Q: The target is the outer membrane lipoprotein carrier protein LolA from Flavobacteriales: MKLKFAIFFLLLFVKSFSQNFEGEIVYKNVCKSNKPDWKIEYCQLITDSIQNFYYKNGSYKYSHPKNENWTIFKQKENKIYTKTKKGKIFWKYTNSYNDSIVNVTINKKVLNILGYDCDELILETISGIQKYYYNSKLSINPELYKNHKYGNLYSITLITKSIPLKTIFIIESQGLVLESTAIKLDIDIIDKKIFLIPKNIEIEDGNF

The starting nanobody, numbered sequentially along its chain, is: EVQLVESGGGLVQAGGSLRLSCVASGITLGEFPVAWYRQPPGNERDWVATIIEDKTFYADSVKGRFTVSRDNAKNTLYLQMNSLEPEDTATYYCWDGWSQIWGQGTLVTVSS

A: Every structure and binding effect here is a computational prediction, with no experimental measurement behind it.

Q: Would swapping the starting design for the F57->S + I101->P variant improve predicted binding?

A: No, it is a large setback, and no reliable bound arrangement emerges. In the parent, F57 in CDR2 lies against the target's W38, E41, Y42 and L45, while I101 in CDR3 meets the target's N98 and F208. Serine gives up a broad aromatic surface and proline constrains the backbone, so either could be responsible. The starting design remains the parent.

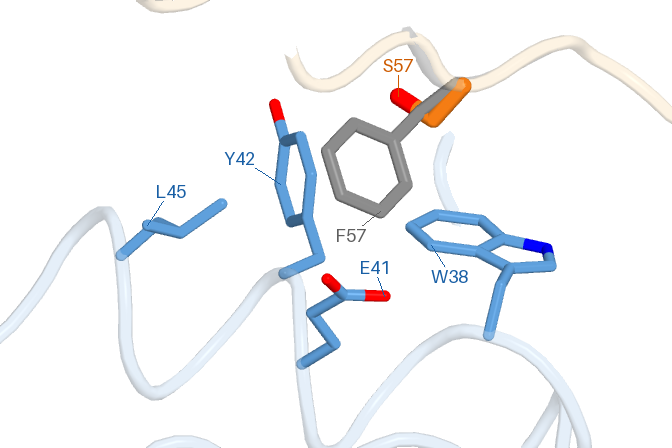
F57->S is overlaid on the parent's pose near target W38, E41, Y42 and L45, with the old side chain gray, the new one orange and target residues blue. In every panel, a dashed line is a polar contact in that particular model; the text follows the consensus of the predictions, so the two can differ.

Q: What's the predicted binding verdict on G26->D?

A: Indifferent: no real change. This CDR1 glycine only grazes the target's D205, G206 and N207, and aspartate just brushes D205. The position seems too peripheral for the charge to matter, and the parent stays.

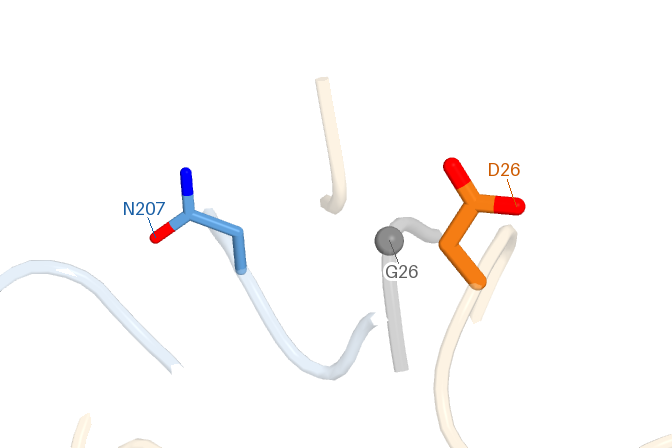
G26->D is shown near target N207.

Q: How does F32->M + S99->P affect the computed favorability of binding?

A: It drops sharply, leaving no trustworthy pose, so neither replacement is kept. The parent's F32 in CDR1 rests on target T84 and F90, and its S99 in CDR3 touches target F208. Losing the ring or stiffening CDR3 might each disturb the fit.

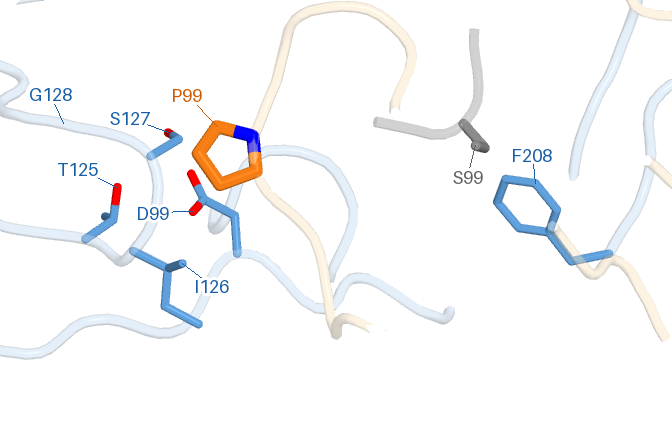
S99->P is overlaid on the parent's pose near target D99, T125, I126, S127, G128 and F208.

Q: What does G26->K + G97->F do to predicted affinity?

A: It reduces it, and the parent stays. The lysine remains at the fringe, while the new CDR3 phenylalanine finds no lasting partner where glycine skimmed target Y150. Elsewhere, the binder's W47 loses target S173 and Q174, and its F57 loses target W38. The bulky ring may shift the fit, though its effect is not isolated.

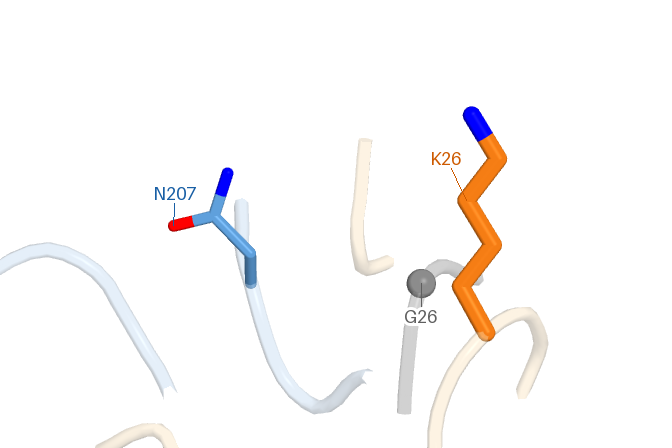
G26->K is shown near target N207.

Q: Does K55->R + I101->N leave modelled binding unchanged?

A: Yes, essentially. Arginine preserves this CDR2 position's salt bridge to target E41 and its contact with target L45. Asparagine trades isoleucine's packing against target N98 and F208 for a hydrogen bond to N98. These look like even exchanges, and the parent is retained.

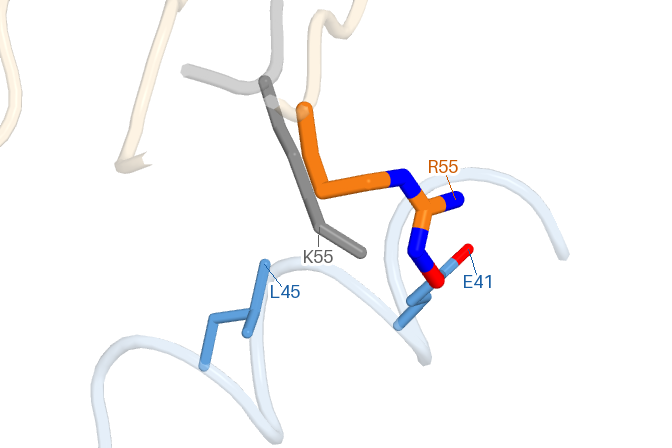
K55->R is shown with target E41 and L45.

Q: Would swapping the parent for G26->S + P33->E improve predicted binding?

A: Yes, an improvement, and this variant becomes the parent. In CDR1, proline had no consistent partner, whereas glutamate lies against target Y42 and hydrogen-bonds to it. The binder's E31 also gains a salt bridge to target K88. Serine hardly reaches the target, so glutamate is the likelier contributor, although the two arrive together.

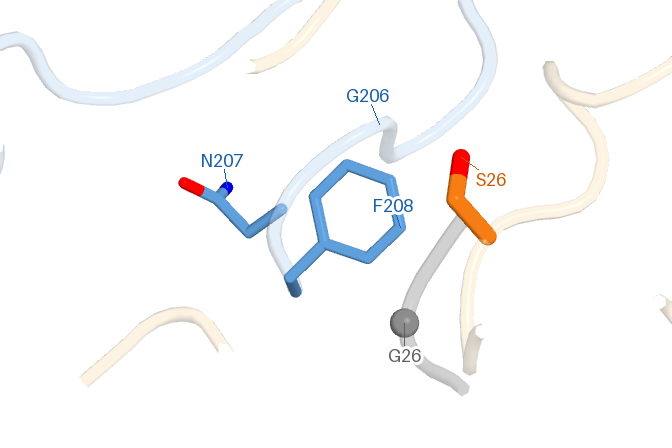
G26->S is shown near target G206, N207 and F208.

Q: What's the computed verdict on F57->H?

A: Unfavorable: weaker predicted binding. Phenylalanine spans target W38, E41, Y42 and L45, but histidine holds only W38. The smaller, more polar ring probably covers this largely hydrophobic helix face poorly. F57 stays.

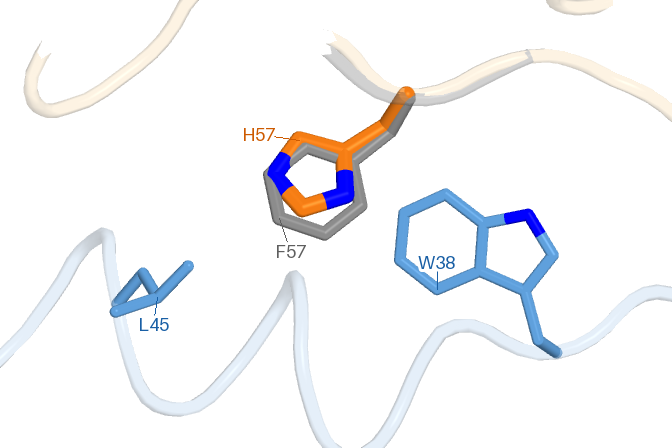
F57->H is shown near target W38 and L45, with the old binder overlaid on the new pose.

Q: How is the predicted favorability of binding affected by E31->M?

A: It is about the same. Methionine keeps this CDR1 position against target F90 but gives up the hydrogen bond to target T84 and the salt bridge to target K88. Those polar links may bring little net benefit, since water competes for them. The parent keeps E31.

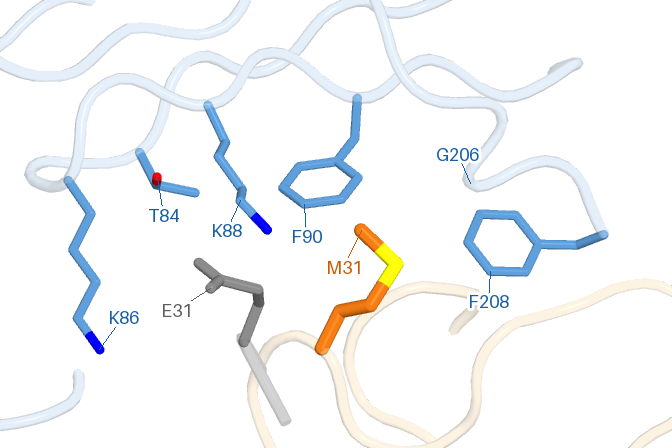
E31->M is shown with target T84, K86, K88, F90, G206 and F208.

Q: What does I101->L do to expected affinity?

A: It leaves it roughly alone. Leucine touches target Y97 and N98, as isoleucine does in this parent, and also reaches target F208. The similar hydrophobic side chains appear interchangeable here, and I101 remains.

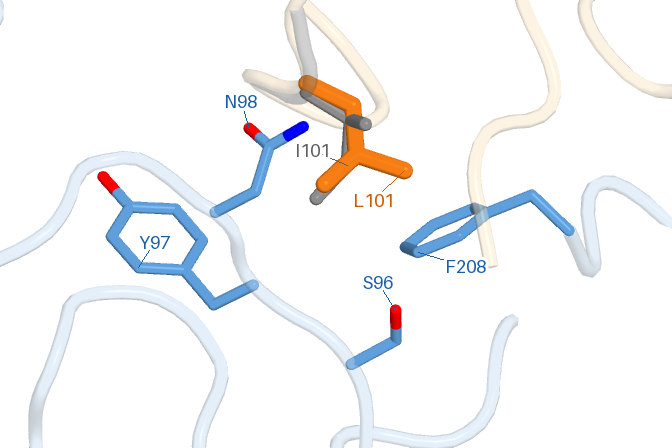
I101->L is shown with target S96, Y97, N98 and F208.

Q: Does S26->P + W98->R leave predicted binding unchanged?

A: No, it falls steeply and the pose moves, so the parent stays. W98 in CDR3 nestles against target T82, F90, W91, K92 and G206. Its backbone hydrogen-bonds to target K92 and Y150, and its side chain to the backbone of G206. Arginine only skims this area, while proline loses serine's faint contacts. Losing the broad tryptophan ring is the likelier cause, but proline may contribute.

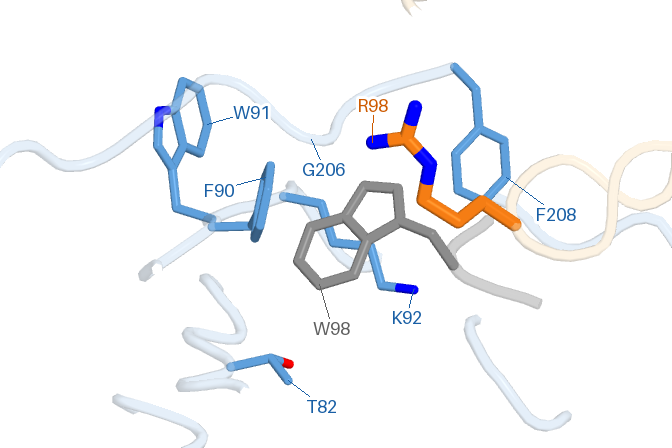
W98->R is shown with target T82, F90, W91, K92, G206 and F208.

Q: Would swapping the parent for T50->P + I52->V improve modelled binding?

A: Yes, and both CDR2 replacements are carried forward. Threonine only brushed target Y42 and Q174, whereas proline sits against target W38 and Y42. Valine keeps isoleucine's contacts with target Y42 and L45 and adds I46. Together, these compact nonpolar residues seem to fit the helix more closely. The binder's V2 also gains a backbone hydrogen bond with target N207.

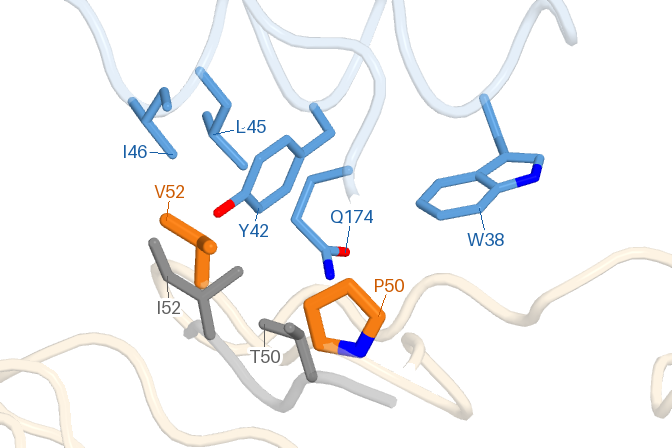
T50->P + I52->V is shown with target W38, Y42, L45, I46 and Q174.

Q: What's the predicted verdict on F57->Y?

A: Unfavorable: weaker binding, so F57 stays. Tyrosine keeps the ring's contacts and even adds a hydrogen bond to target E41. However, the binder's E33 no longer lies against target Y42, nor its K55 against E41, and the backbone of its Y58 loses a hydrogen bond to target W38. The hydroxyl may unsettle its neighbors more than it helps.

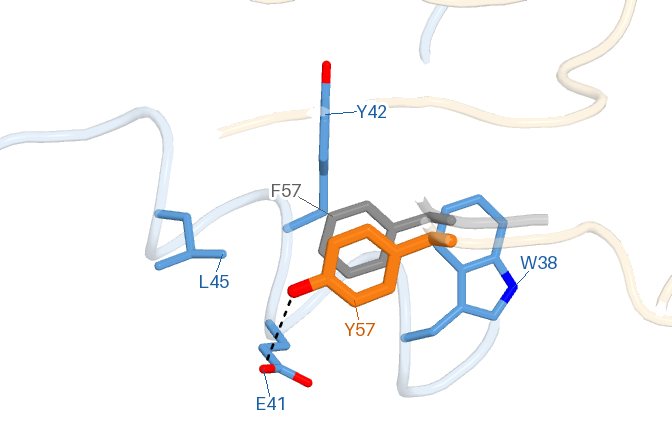
F57->Y is shown with target W38, E41, Y42 and L45.

Q: How does P50->M + Y58->M affect the computed favorability of binding?

A: It goes far down, and neither is kept. At binder position 50, methionine touches target Y42 and Q174 but leaves W38. At 58, also in CDR2, the backbone hydrogen bond to W38 disappears, and the binder's V2 lets go of target G206 and N207. The long side chains may reseat the binder, with the blame impossible to divide.

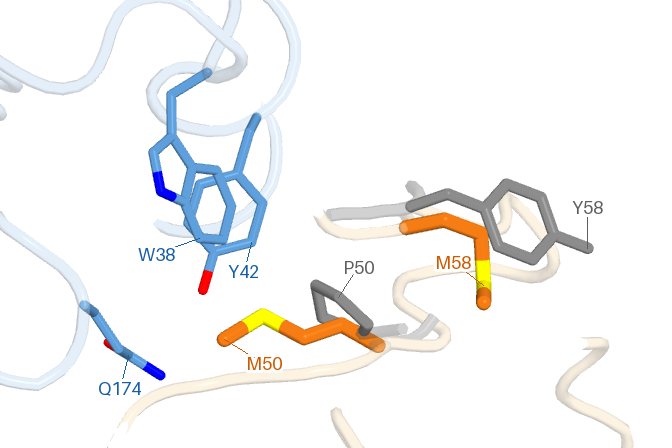
P50->M + Y58->M is shown with target W38, Y42 and Q174.

Q: What does A59->V do to predicted affinity?

A: It raises it, giving a new parent. This CDR2 alanine scarcely reaches target W38, while valine rests against the ring, probably filling a small hydrophobic gap. The binder's E53 also gains contact with target K85. The gain comes despite loss of the backbone hydrogen bond from binder Y58 to W38, so that bond appears dispensable.

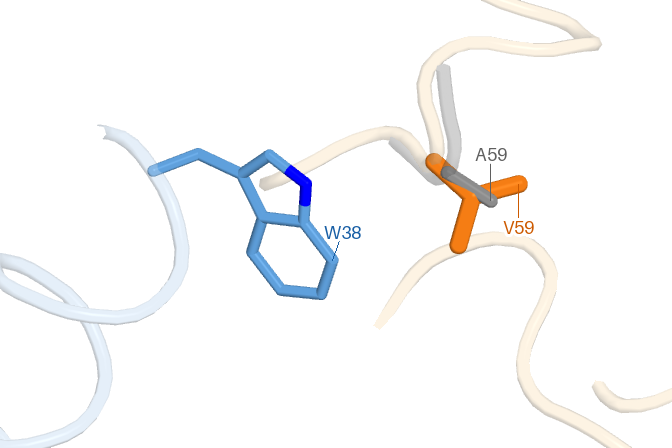
A59->V is shown with target W38.

Q: Does S26->G + E53->D leave expected binding unchanged?

A: Yes, near enough, and the parent stands. Serine and glycine both merely graze target E204 and D205. In CDR2, the shorter aspartate has less contact with target K85 but keeps the salt bridge, suggesting that charge matters more than length there.

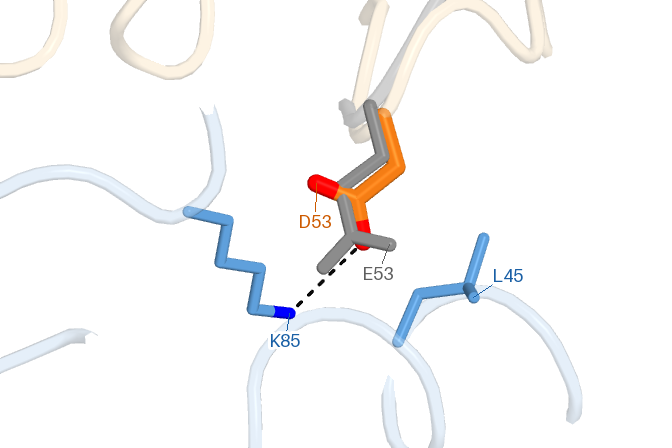
E53->D is shown with target L45 and K85.

Q: Would swapping the parent for E33->D + P50->T improve predicted binding?

A: No, it is a major setback, and the parent stays. Aspartate loses glutamate's hydrogen bond and packing with target Y42, probably because it is too short. Threonine keeps Y42 but loses target W38, and the binder's T28 no longer hydrogen-bonds to target E204. Both replacements remove contacts with the helix, so either or both could matter.

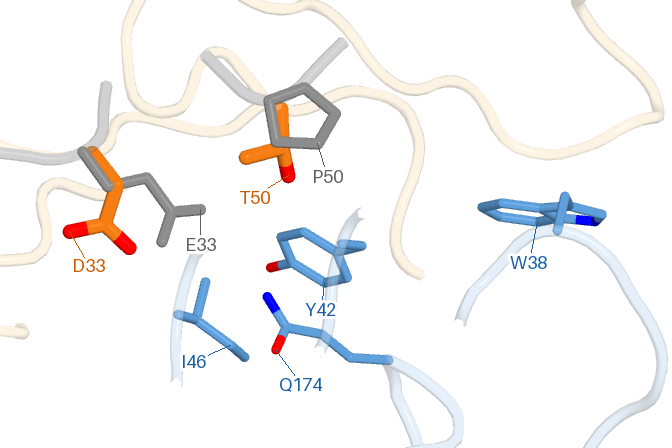
E33->D + P50->T is shown with target W38, Y42, I46 and Q174.

Q: What's the modelled verdict on F32->M + D54->N?

A: Unfavorable: weaker predicted binding, so neither is adopted. Phenylalanine covers target T82, T84 and F90, whereas methionine reaches only T84. In CDR2, asparagine turns a salt bridge with target K86 into a hydrogen bond. The binder's W98 also loses its links to target W91 and K92. The F32 ring may support that whole patch, but the lost charge could count too.

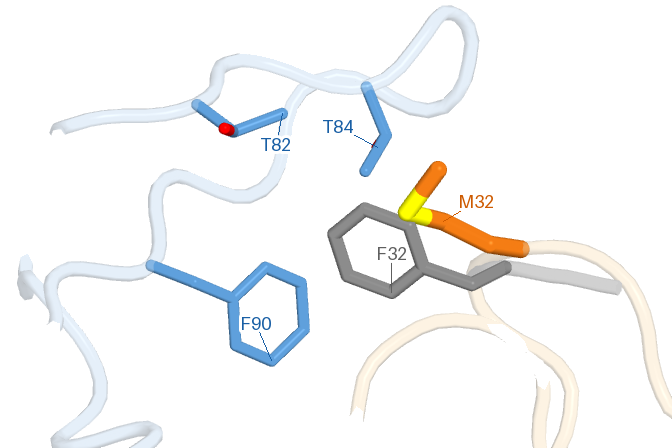
F32->M is shown with target T82, T84 and F90.

Q: Which design comes out best overall?

A: The one carrying G26->S + P33->E + T50->P + I52->V + A59->V. It is predicted to bind far better than the start, with a confidently modelled interface.

Its sequence is: EVQLVESGGGLVQAGGSLRLSCVASSITLGEFEVAWYRQPPGNERDWVAPIVEDKTFYVDSVKGRFTVSRDNAKNTLYLQMNSLEPEDTATYYCWDGWSQIWGQGTLVTVSS

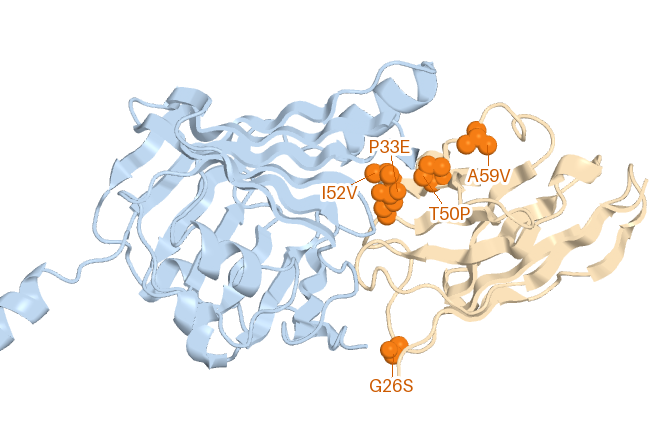
The final complex has the target in pale blue, the binder in pale orange and side chains that differ from the start as orange spheres.

Q: What does this target want from a binder?

A: The predictions favor close nonpolar cover of the target's helix face at W38, Y42, L45 and I46. The binder supplies it with phenylalanine at 57, compact P50, V52 and V59, and framework W47, while a glutamate at 33 reaches far enough to hydrogen-bond to Y42. On the target's strands around T82 and F90, they favor the binder's aromatic F32 and W98, although neither is replaced on its own.

Around these patches, binder position 55 suits a positive charge facing target E41, and 53 and 54 suit negative charges facing target K85 and K86. Binder positions 26, 31 and 101 tolerate some variety.

The predictions argue against histidine or tyrosine at 57. Less certainly, because these changes come in pairs, they also disfavor losing the rings at 32 and 98, shortening E33, adding bulk at 50 or 97, and putting proline into CDR3.